Swaps in a minibinder against Immunity protein 21

The target is Immunity protein 21 of a polymorphic toxin system from Actinomycetes.

Target sequence, possibly one domain of the protein: MTDRQAPQWLDALGRCGLEVTGEAAPDGPPVNAAIHAVSGFEVEPVATVPAAAPGAADELDEAWHRHASQASLYGENGEFLILPPVPGGSAIGWVRVKDPVGKNLPSRISGVTGSPEFVAVSVDGHHLCAASVEESDYWVVVHEF

Starting binder sequence: PSIAEIIEAIGERGPTREDAYDLGYELFAEGVSEEEAKEILREYFSELQVEYIVDKLAERLRR

Predicted starting complex, target first:
Amino acid sequence: MTDRQAPQWLDALGRCGLEVTGEAAPDGPPVNAAIHAVSGFEVEPVATVPAAAPGAADELDEAWHRHASQASLYGENGEFLILPPVPGGSAIGWVRVKDPVGKNLPSRISGVTGSPEFVAVSVDGHHLCAASVEESDYWVVVHEF
Amino acid sequence: PSIAEIIEAIGERGPTREDAYDLGYELFAEGVSEEEAKEILREYFSELQVEYIVDKLAERLRR
């Protein structure tokens, strides 16, 4: 399969170091439910990181990966679903990926997109772990569907 | 508040989640399409906030 005509979201995921193992997973939660779970007005984060603090990117990376493990994000094969962190990603929907790098995912995404913001869910669709960008903080948000 | 007033407040103190709602509401009240509203909102808010606000407002304002 050639990548010459690959969609921009696919290229972005590859540049983040993610290995795409499948497209639009049928078992993911409704995309709008995931967006509301992360960005709704009443959301309470499990971690906050002051964005202006020295080492904020490293602290967000550590917090996100800790909560991803604790929330059972990863399947037996290390797979999870990600909403492509690009404009229009919500219309694309869930993409099945592995992260063979295994660390610093928020920072790797930020290096590609300009923002560490992203939404991930377990392949069974039950466990969400996200990083979001707020007024003065990064948030880590978890949610169970 | 008007669109200009909301944008001025964002510039003075930084954006809040409520600003995303207020700005989105005024844009839809002016007849701006969903996609145009998303592009405008992206100048001030994160992609997830934009998607949340547009989804929340589009259903209400079409009723």
């Amino acid at each position: 399969m050639t990548d010459r005509q690959a969609p921009q979201w696919l290229d972005a995921l590859g540049r983040c170091g993610l290995e795409v193992t499948g497209e639009a997973a049928p078992d993911g939660p409704p995309v709008n439910a995931a967006i509301h779970a992360v960005s709704g007005f009443e959301v309470e984060p499990v971690a906050t990181v002051p964005a202006a603090a020295p080492g904020a990117a490293d602290e967000l990376d550590e917090a996100w990966h800790r909560h991803a493990s604790q929330a059972s994000l990863y399947g037996e094969n290390g797979e999870f679903l990600i909403l492509p962190p690009v404009p229009g990603g919500s219309a694309i929907g869930w993409v099945r990926v592995k992260d063979p790098v295994g660390k610093n995912l928020p920072s790797r995404i930020s290096g590609v997109t300009g923002s560490p913001e992203f939404v991930a869910v377990s392949v069974d669709g039950h466990h969400l772990c996200a990083a979001s960008v707020e007024e003065s903080d990064y948030w880590v948000v978890v949610h169970e569907f | 508040p008007s669109i200009a007033e909301i944008i001025e407040a964002i510039g003075e103190r930084g954006p809040t989640r409520e600003d995303a709602y207020d700005l989105g509401y005024e844009l839809f009240a002016e007849g701006v399409s969903e996609e145009e509203a998303k592009e405008i909102l992206r100048e001030y808010f994160s992609e997830l906030q934009v998607e949340y606000i547009v989804d929340k407002l589009a259903e209400r304002l079409r009723r």

All structures and effects on binding described here are computed rather than measured.

Can you tell whether tyrosine in place of the binder's Ser46, with leucine in place of Ile53, improves or worsens predicted binding?

Prediction: It worsens it, so the starting design remains the baseline, the design on which the next swaps are made. Ser46, in a binder loop, hydrogen-bonds to the target's Glu117, while Ile53, in the fourth helix, rests against the target's Phe41. The variant cannot be placed reliably on the target, and neither swap can be blamed alone.

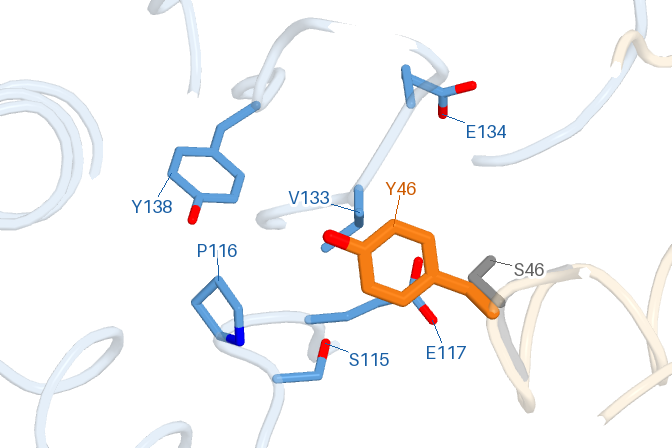
Tyrosine in place of Ser46, overlaid on the earlier pose, with the old side chain gray, the new one orange and target residues, including Glu117 and Val133, blue. Each close-up shows one of several predicted models, with close polar atoms joined by dashes; some don't hold up in repeat predictions, and the text doesn't count them.

How, does lysine in place of Arg17 change predicted binding?

Prediction: It boosts it greatly, and this variant becomes the baseline. Like arginine, this second-helix lysine hydrogen-bonds to the target's backbone at Ser39 and Gly40, touches its Phe41 and forms a salt bridge with its Glu134. It gives up packing against the target's Ser39 and Trp139 but adds a backbone hydrogen bond to its Glu135. The binder's Glu18 now reaches the target's Phe41, though it also nears the like charge of Glu135. The smaller charged tip of lysine may fit this site better.

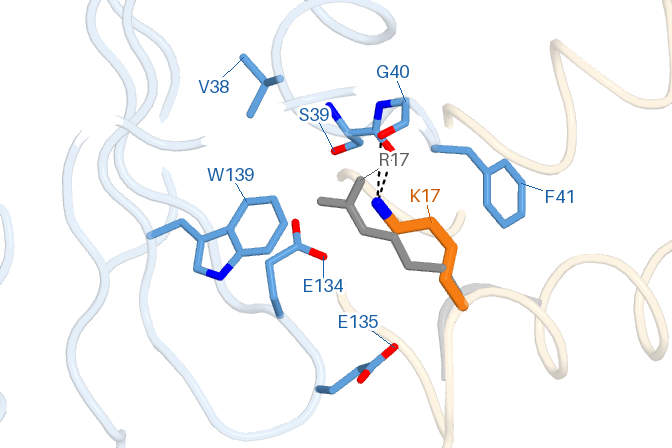
Lysine in place of Arg17, beside the target's Ser39, Gly40, Phe41 and Glu134.

Is the variant with valine in place of Lys17, isoleucine in place of Glu18 and tyrosine in place of Lys56 predicted to strengthen or weaken binding?

Prediction: It is expected to weaken it sharply, and the baseline stands. All three original residues touch the target's Phe41, and the variant has no dependable modelled position. Valine cannot make lysine's salt bridge or side-chain hydrogen bonds, a plausible cause, although the other swaps may contribute.

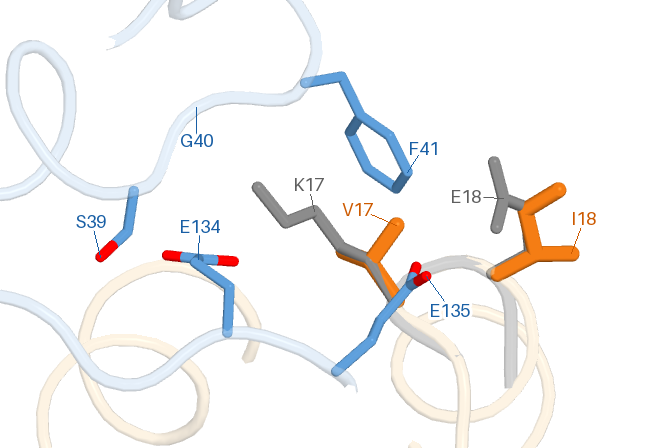
Valine in place of Lys17 and isoleucine in place of Glu18, overlaid on the earlier pose near the target's Phe41, Glu134 and Glu135.

Does lysine in place of Ser46 improve or worsen predicted binding?

Prediction: It worsens it greatly, so serine stays. The small loop serine hydrogen-bonds to the target's Glu117. Lysine might seem a natural partner for that acid, but no trustworthy arrangement of the complex emerges. Both lysine and the earlier tyrosine are much larger than serine, which suggests that room is limited here.

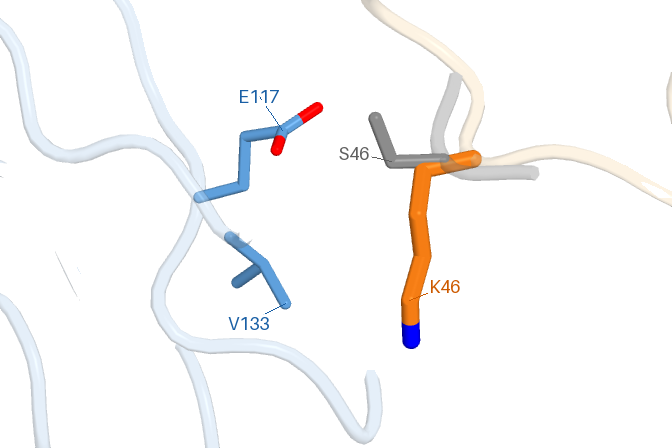
Lysine in place of Ser46, with the target's Glu117 and Val133.

How does valine in place of Ala37, together with leucine in place of Glu47, change predicted binding?

Prediction: It boosts it, and both swaps join the baseline. In the fourth helix, Leu47 keeps glutamate's contact with the target's Pro87 and its backbone hydrogen bond to Glu117, and adds packing against the target's Val86. A nonpolar side chain plausibly suits that nonpolar stretch of loop. The target's Glu135 loses both its bond to the binder's Lys17 and its like-charge neighbor, the binder's Glu18. Position 37, in the third helix, makes no lasting target contact before or after, but its share cannot be separated out.

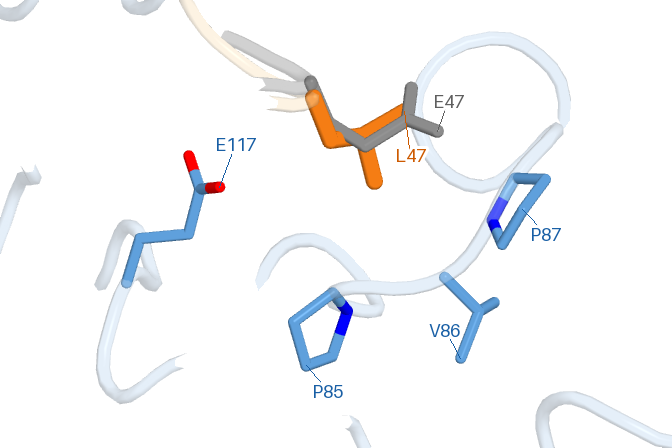
Leucine in place of Glu47, beside the target's Pro85, Val86, Pro87 and Glu117.

Is the variant with leucine in place of Ala20 and tyrosine in place of Leu47 predicted to strengthen or weaken binding?

Prediction: It is predicted to weaken it, and neither swap is kept. Tyr47 retains the backbone bond to the target's Glu117 but trades packing against its Val86 and Pro87 for hydrogen bonds to its Ser90. The binder's Lys17 regains its bond to the target's Glu135. The added bonds may be worth less than the lost packing, though Leu20, which like alanine has no steady target contact, could act within the binder.

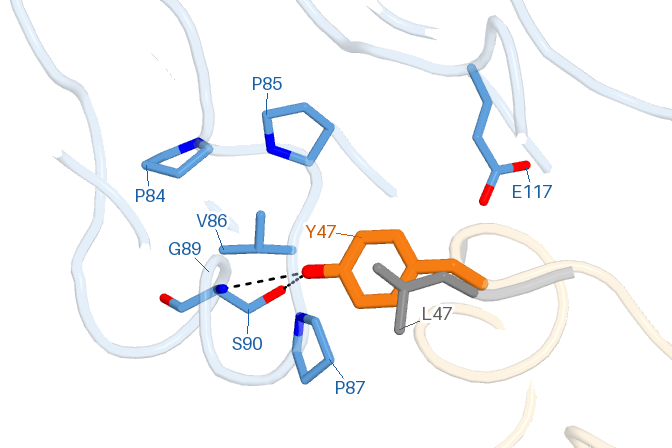
Tyrosine in place of Leu47, with the target's Val86, Pro87, Ser90 and Glu117.

Can you tell whether leucine in place of Lys17, with phenylalanine in place of Leu48, improves or worsens predicted binding?

Prediction: It worsens it by a wide margin, leaving the baseline unchanged. Leu17 still touches the target's Phe41 but loses the salt bridge to its Glu134 and the bonds to its Ser39 and Gly40. Phe48, in the fourth helix, keeps leucine's contacts with the target's Glu117 and Val119 and also reaches its Ile35 and Phe118. Losing lysine's polar contacts is a likely cost, but phenylalanine is not tested alone.

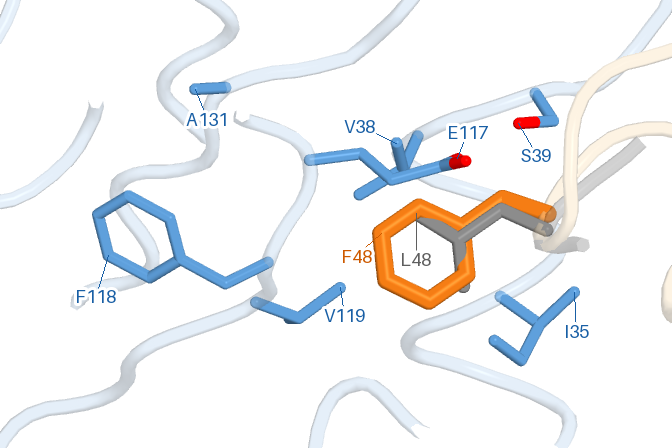
Phenylalanine in place of Leu48, among the target's Ile35, Glu117, Phe118 and Val119.

How do methionine in place of Ala29, isoleucine in place of Gln49 and isoleucine in place of Asp55 change predicted binding?

Prediction: They boost it, and all three enter the baseline. In the fourth helix, Ile55 exchanges aspartate's hydrogen bond to the target's His36 for packing against Asn32 and Ile35 on the same target helix. Position 49 only grazes the target before and after, and position 29 has no steady contact. The binder's Ser46 gains a hydrogen bond to the target's backbone at Val133, while Leu47 slips off the target's Pro87. The new packing at 55 is an appealing explanation, but the credit belongs to the set.

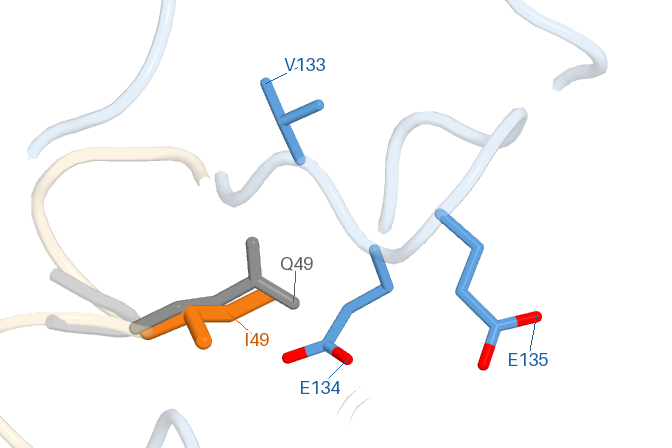
Isoleucine in place of Gln49, near the target's Val133, Glu134 and Glu135.

Is the variant with phenylalanine in place of Leu48, serine in place of Tyr52 and tryptophan in place of Ile55 predicted to strengthen or weaken binding?

Prediction: It is expected to weaken it greatly, so the baseline holds. Tyr52, in the fourth helix, lies across the target's His36, Ser39, Gly40 and Phe41. Serine hydrogen-bonds to that histidine and touches Ser39 but leaves the rest uncovered. Phe48 adds the target's Phe118, Trp55 trades the target's Ile35 for His36, and the binder's Lys56 loses contact with Phe41. The missing ring at 52 may matter most, although three swaps act together.

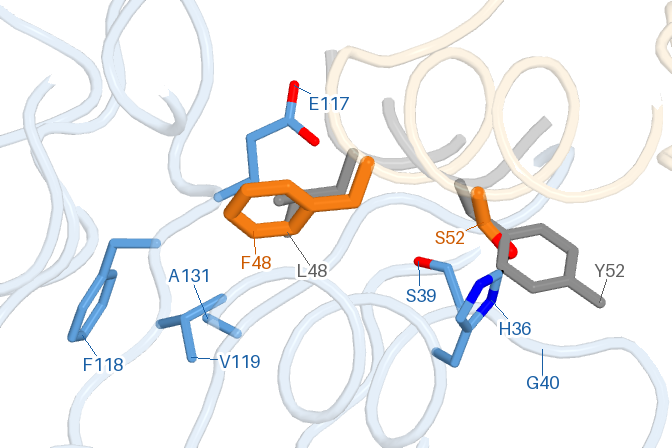
Phenylalanine in place of Leu48 and serine in place of Tyr52, with the target's His36, Ser39, Phe118 and Val119.

Does arginine in place of Ile53 improve or worsen predicted binding?

Prediction: It worsens it severely, and isoleucine stays. Ile53 sits against the target's Phe41, whereas the arginine variant cannot be positioned with confidence. A long, charged side chain probably makes a poor substitute for compact nonpolar packing beside that ring.

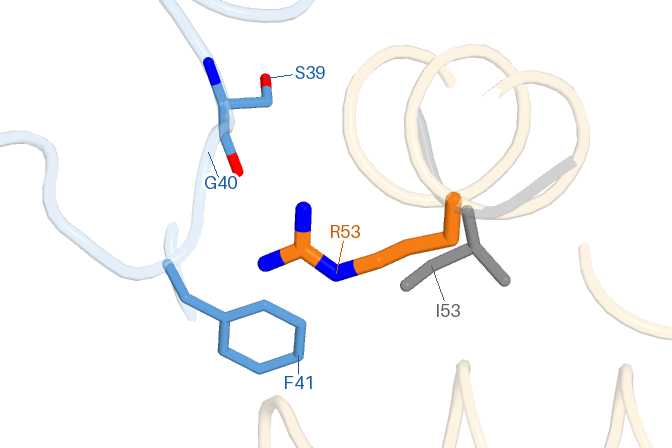
Arginine in place of Ile53, overlaid on the earlier pose by the target's Ser39, Gly40 and Phe41.

How, briefly, does glutamine in place of Tyr52 change predicted binding?

Prediction: It erodes it heavily, and the baseline keeps tyrosine. With the ring that covers the target's His36, Ser39, Gly40 and Phe41 removed, no reliable binding arrangement appears. This lone swap suggests that a flexible polar side chain cannot replace a broad, flat surface here.

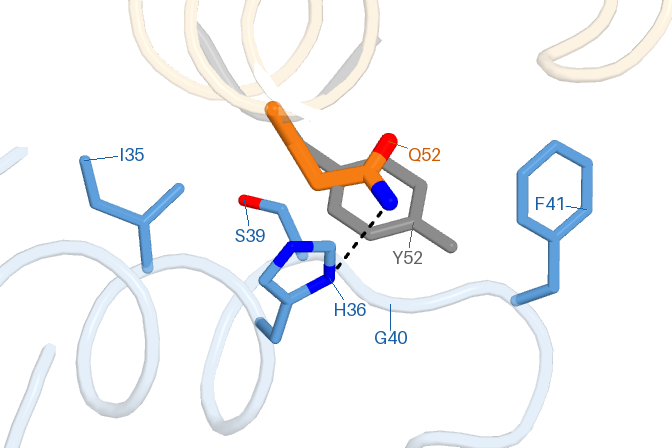
Glutamine in place of Tyr52, with the target's His36, Ser39, Gly40 and Phe41.

Is the variant with threonine in place of Ile49 predicted to strengthen or weaken binding?

Prediction: Neither; predicted binding stays about the same, and the baseline keeps isoleucine. Both side chains merely brush the target's Ser39, Val133 and Glu134, which may explain the tolerance. The binder's Lys17 loses its hydrogen bond to the target's Gly40 at no evident cost.

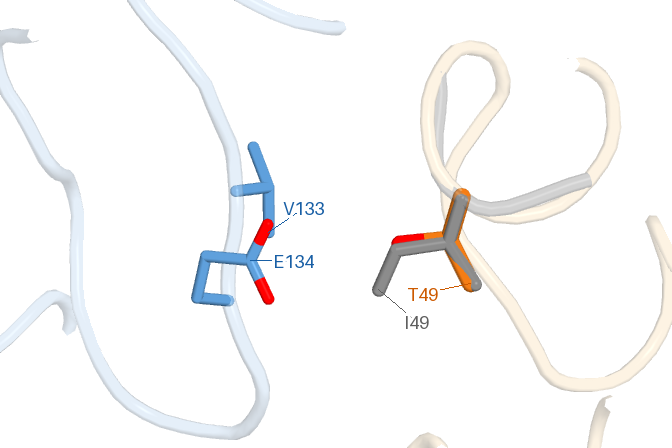
Threonine in place of Ile49, near the target's Val133 and Glu134.

Can you tell whether lysines in place of both Pro15 and Ile53 improve or worsen predicted binding?

Prediction: They worsen it greatly, and neither is carried forward. Pro15, in a binder loop, only skims the target's Glu135, while Ile53 contacts its Phe41. The variant's placement is too uncertain to show new contacts. The result echoes arginine at 53 and suggests that positive charge is unwelcome there, though removing proline could also loosen the loop.

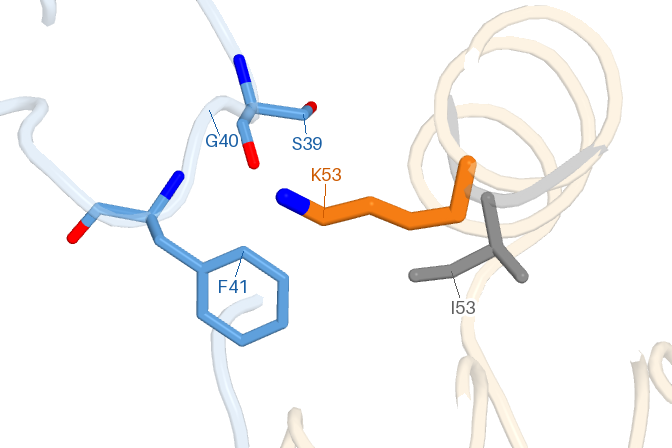
Lysine in place of Ile53, overlaid on the earlier pose by the target's Ser39, Gly40 and Phe41.

How do glutamate in place of Lys17 and asparagine in place of Glu59 change predicted binding?

Prediction: They erode it sharply, and the baseline stands. The variant has no convincing modelled fit. Glutamate puts a negative charge where lysine pairs with the target's Glu134, so repulsion is a reasonable inference. Glu59, in the fourth helix, scarcely reaches the target's His36, making its swap the less likely cause.

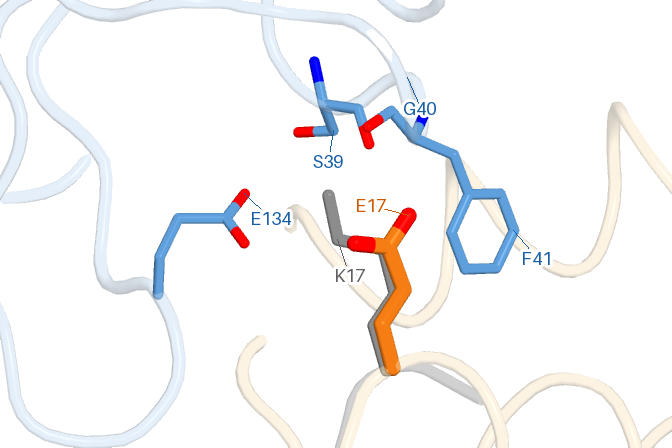
Glutamate in place of Lys17, overlaid on the earlier pose near the target's Ser39, Gly40, Phe41 and Glu134.

Is the variant with lysine in place of Glu51 and phenylalanine in place of Tyr52 predicted to strengthen or weaken binding?

Prediction: Neither; computed binding is about level, and the baseline is retained. Lys51, in the fourth helix, touches the target's Ile35 and hydrogen-bonds to its Ser90, just as glutamate does. Phe52 covers the same target residues as tyrosine. The binder's Leu47 loses the target's Pro85, and its Ile53 and Lys56 lose the target's Phe41, without clear penalty. Unless the swaps offset each other, neither the negative charge at 51 nor the hydroxyl at 52 seems essential.

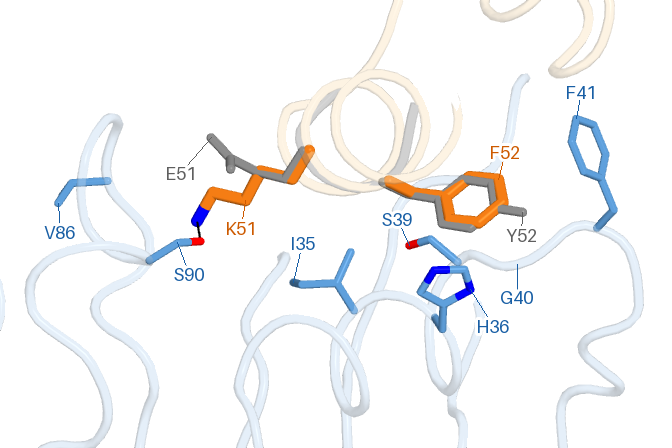
Phenylalanine in place of Tyr52 and lysine in place of Glu51, with the target's Ile35, His36, Phe41 and Ser90.

Do asparagine in place of Pro15 and glutamine in place of Glu51 improve or worsen predicted binding?

Prediction: They worsen it, and neither is adopted. Gln51 still touches the target's Ile35 but lacks the hydrogen bond to its Ser90. Asn15 skims the target's Glu135 as proline does, and the binder's Thr16 now rests against that residue. Because glutamate and lysine at 51 both make the Ser90 bond, its loss may matter, though the loop swap could also be responsible.

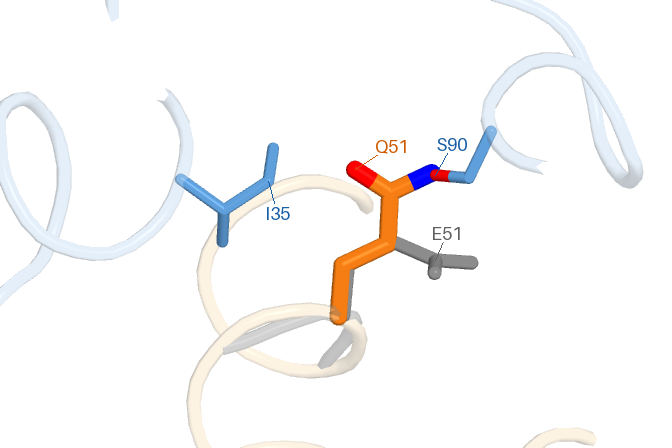
Glutamine in place of Glu51, beside the target's Ile35 and Ser90.

The best design overall carries Lys17, Met29, Val37, Leu47, Ile49 and Ile55. It has a confidently modelled interface and is predicted to bind far better than the starting design.

Final binder sequence: PSIAEIIEAIGERGPTKEDAYDLGYELFMEGVSEEEVKEILREYFSLLIVEYIVIKLAERLRR

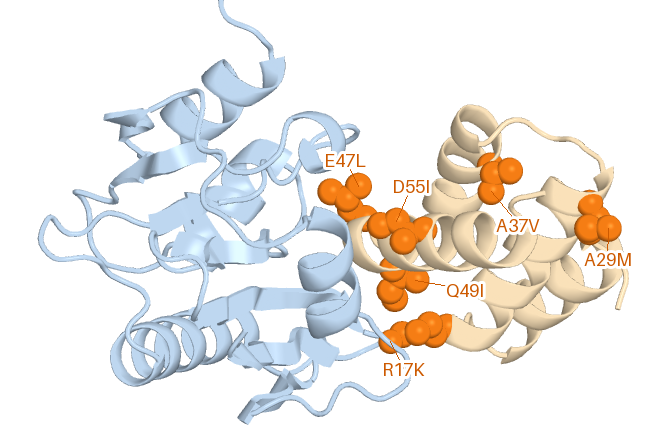
The whole final complex, with the target pale blue, the binder pale orange and side chains that differ from the start as orange spheres.

The predictions favor a binder that surrounds the target's Phe41 and bonds to the polar groups nearby. Lysine at binder position 17 gives the clearest gain, reaching the target's backbone at Ser39 and Gly40 and pairing with its Glu134. An aromatic ring at 52 and isoleucine at 53 suit the same patch, with the binder's Glu18, Tyr21 and Lys56 also touching Phe41.

Elsewhere on the binder, they favor a small serine at 46 and leucines at 47 and 48, which lie against the target's Pro85, Val86 and Val119 while their backbones bond to its Glu117. A side chain at 51 that hydrogen-bonds to the target's Ser90 and an isoleucine at 55 against its Asn32 and Ile35 complete the interface, although the evidence at 47, 48, 51 and 55 comes from combined swaps. The predictions argue against nonpolar or acidic residues at 17, bulky ones at 46, nonaromatic polar ones at 52 and positive charge at 53.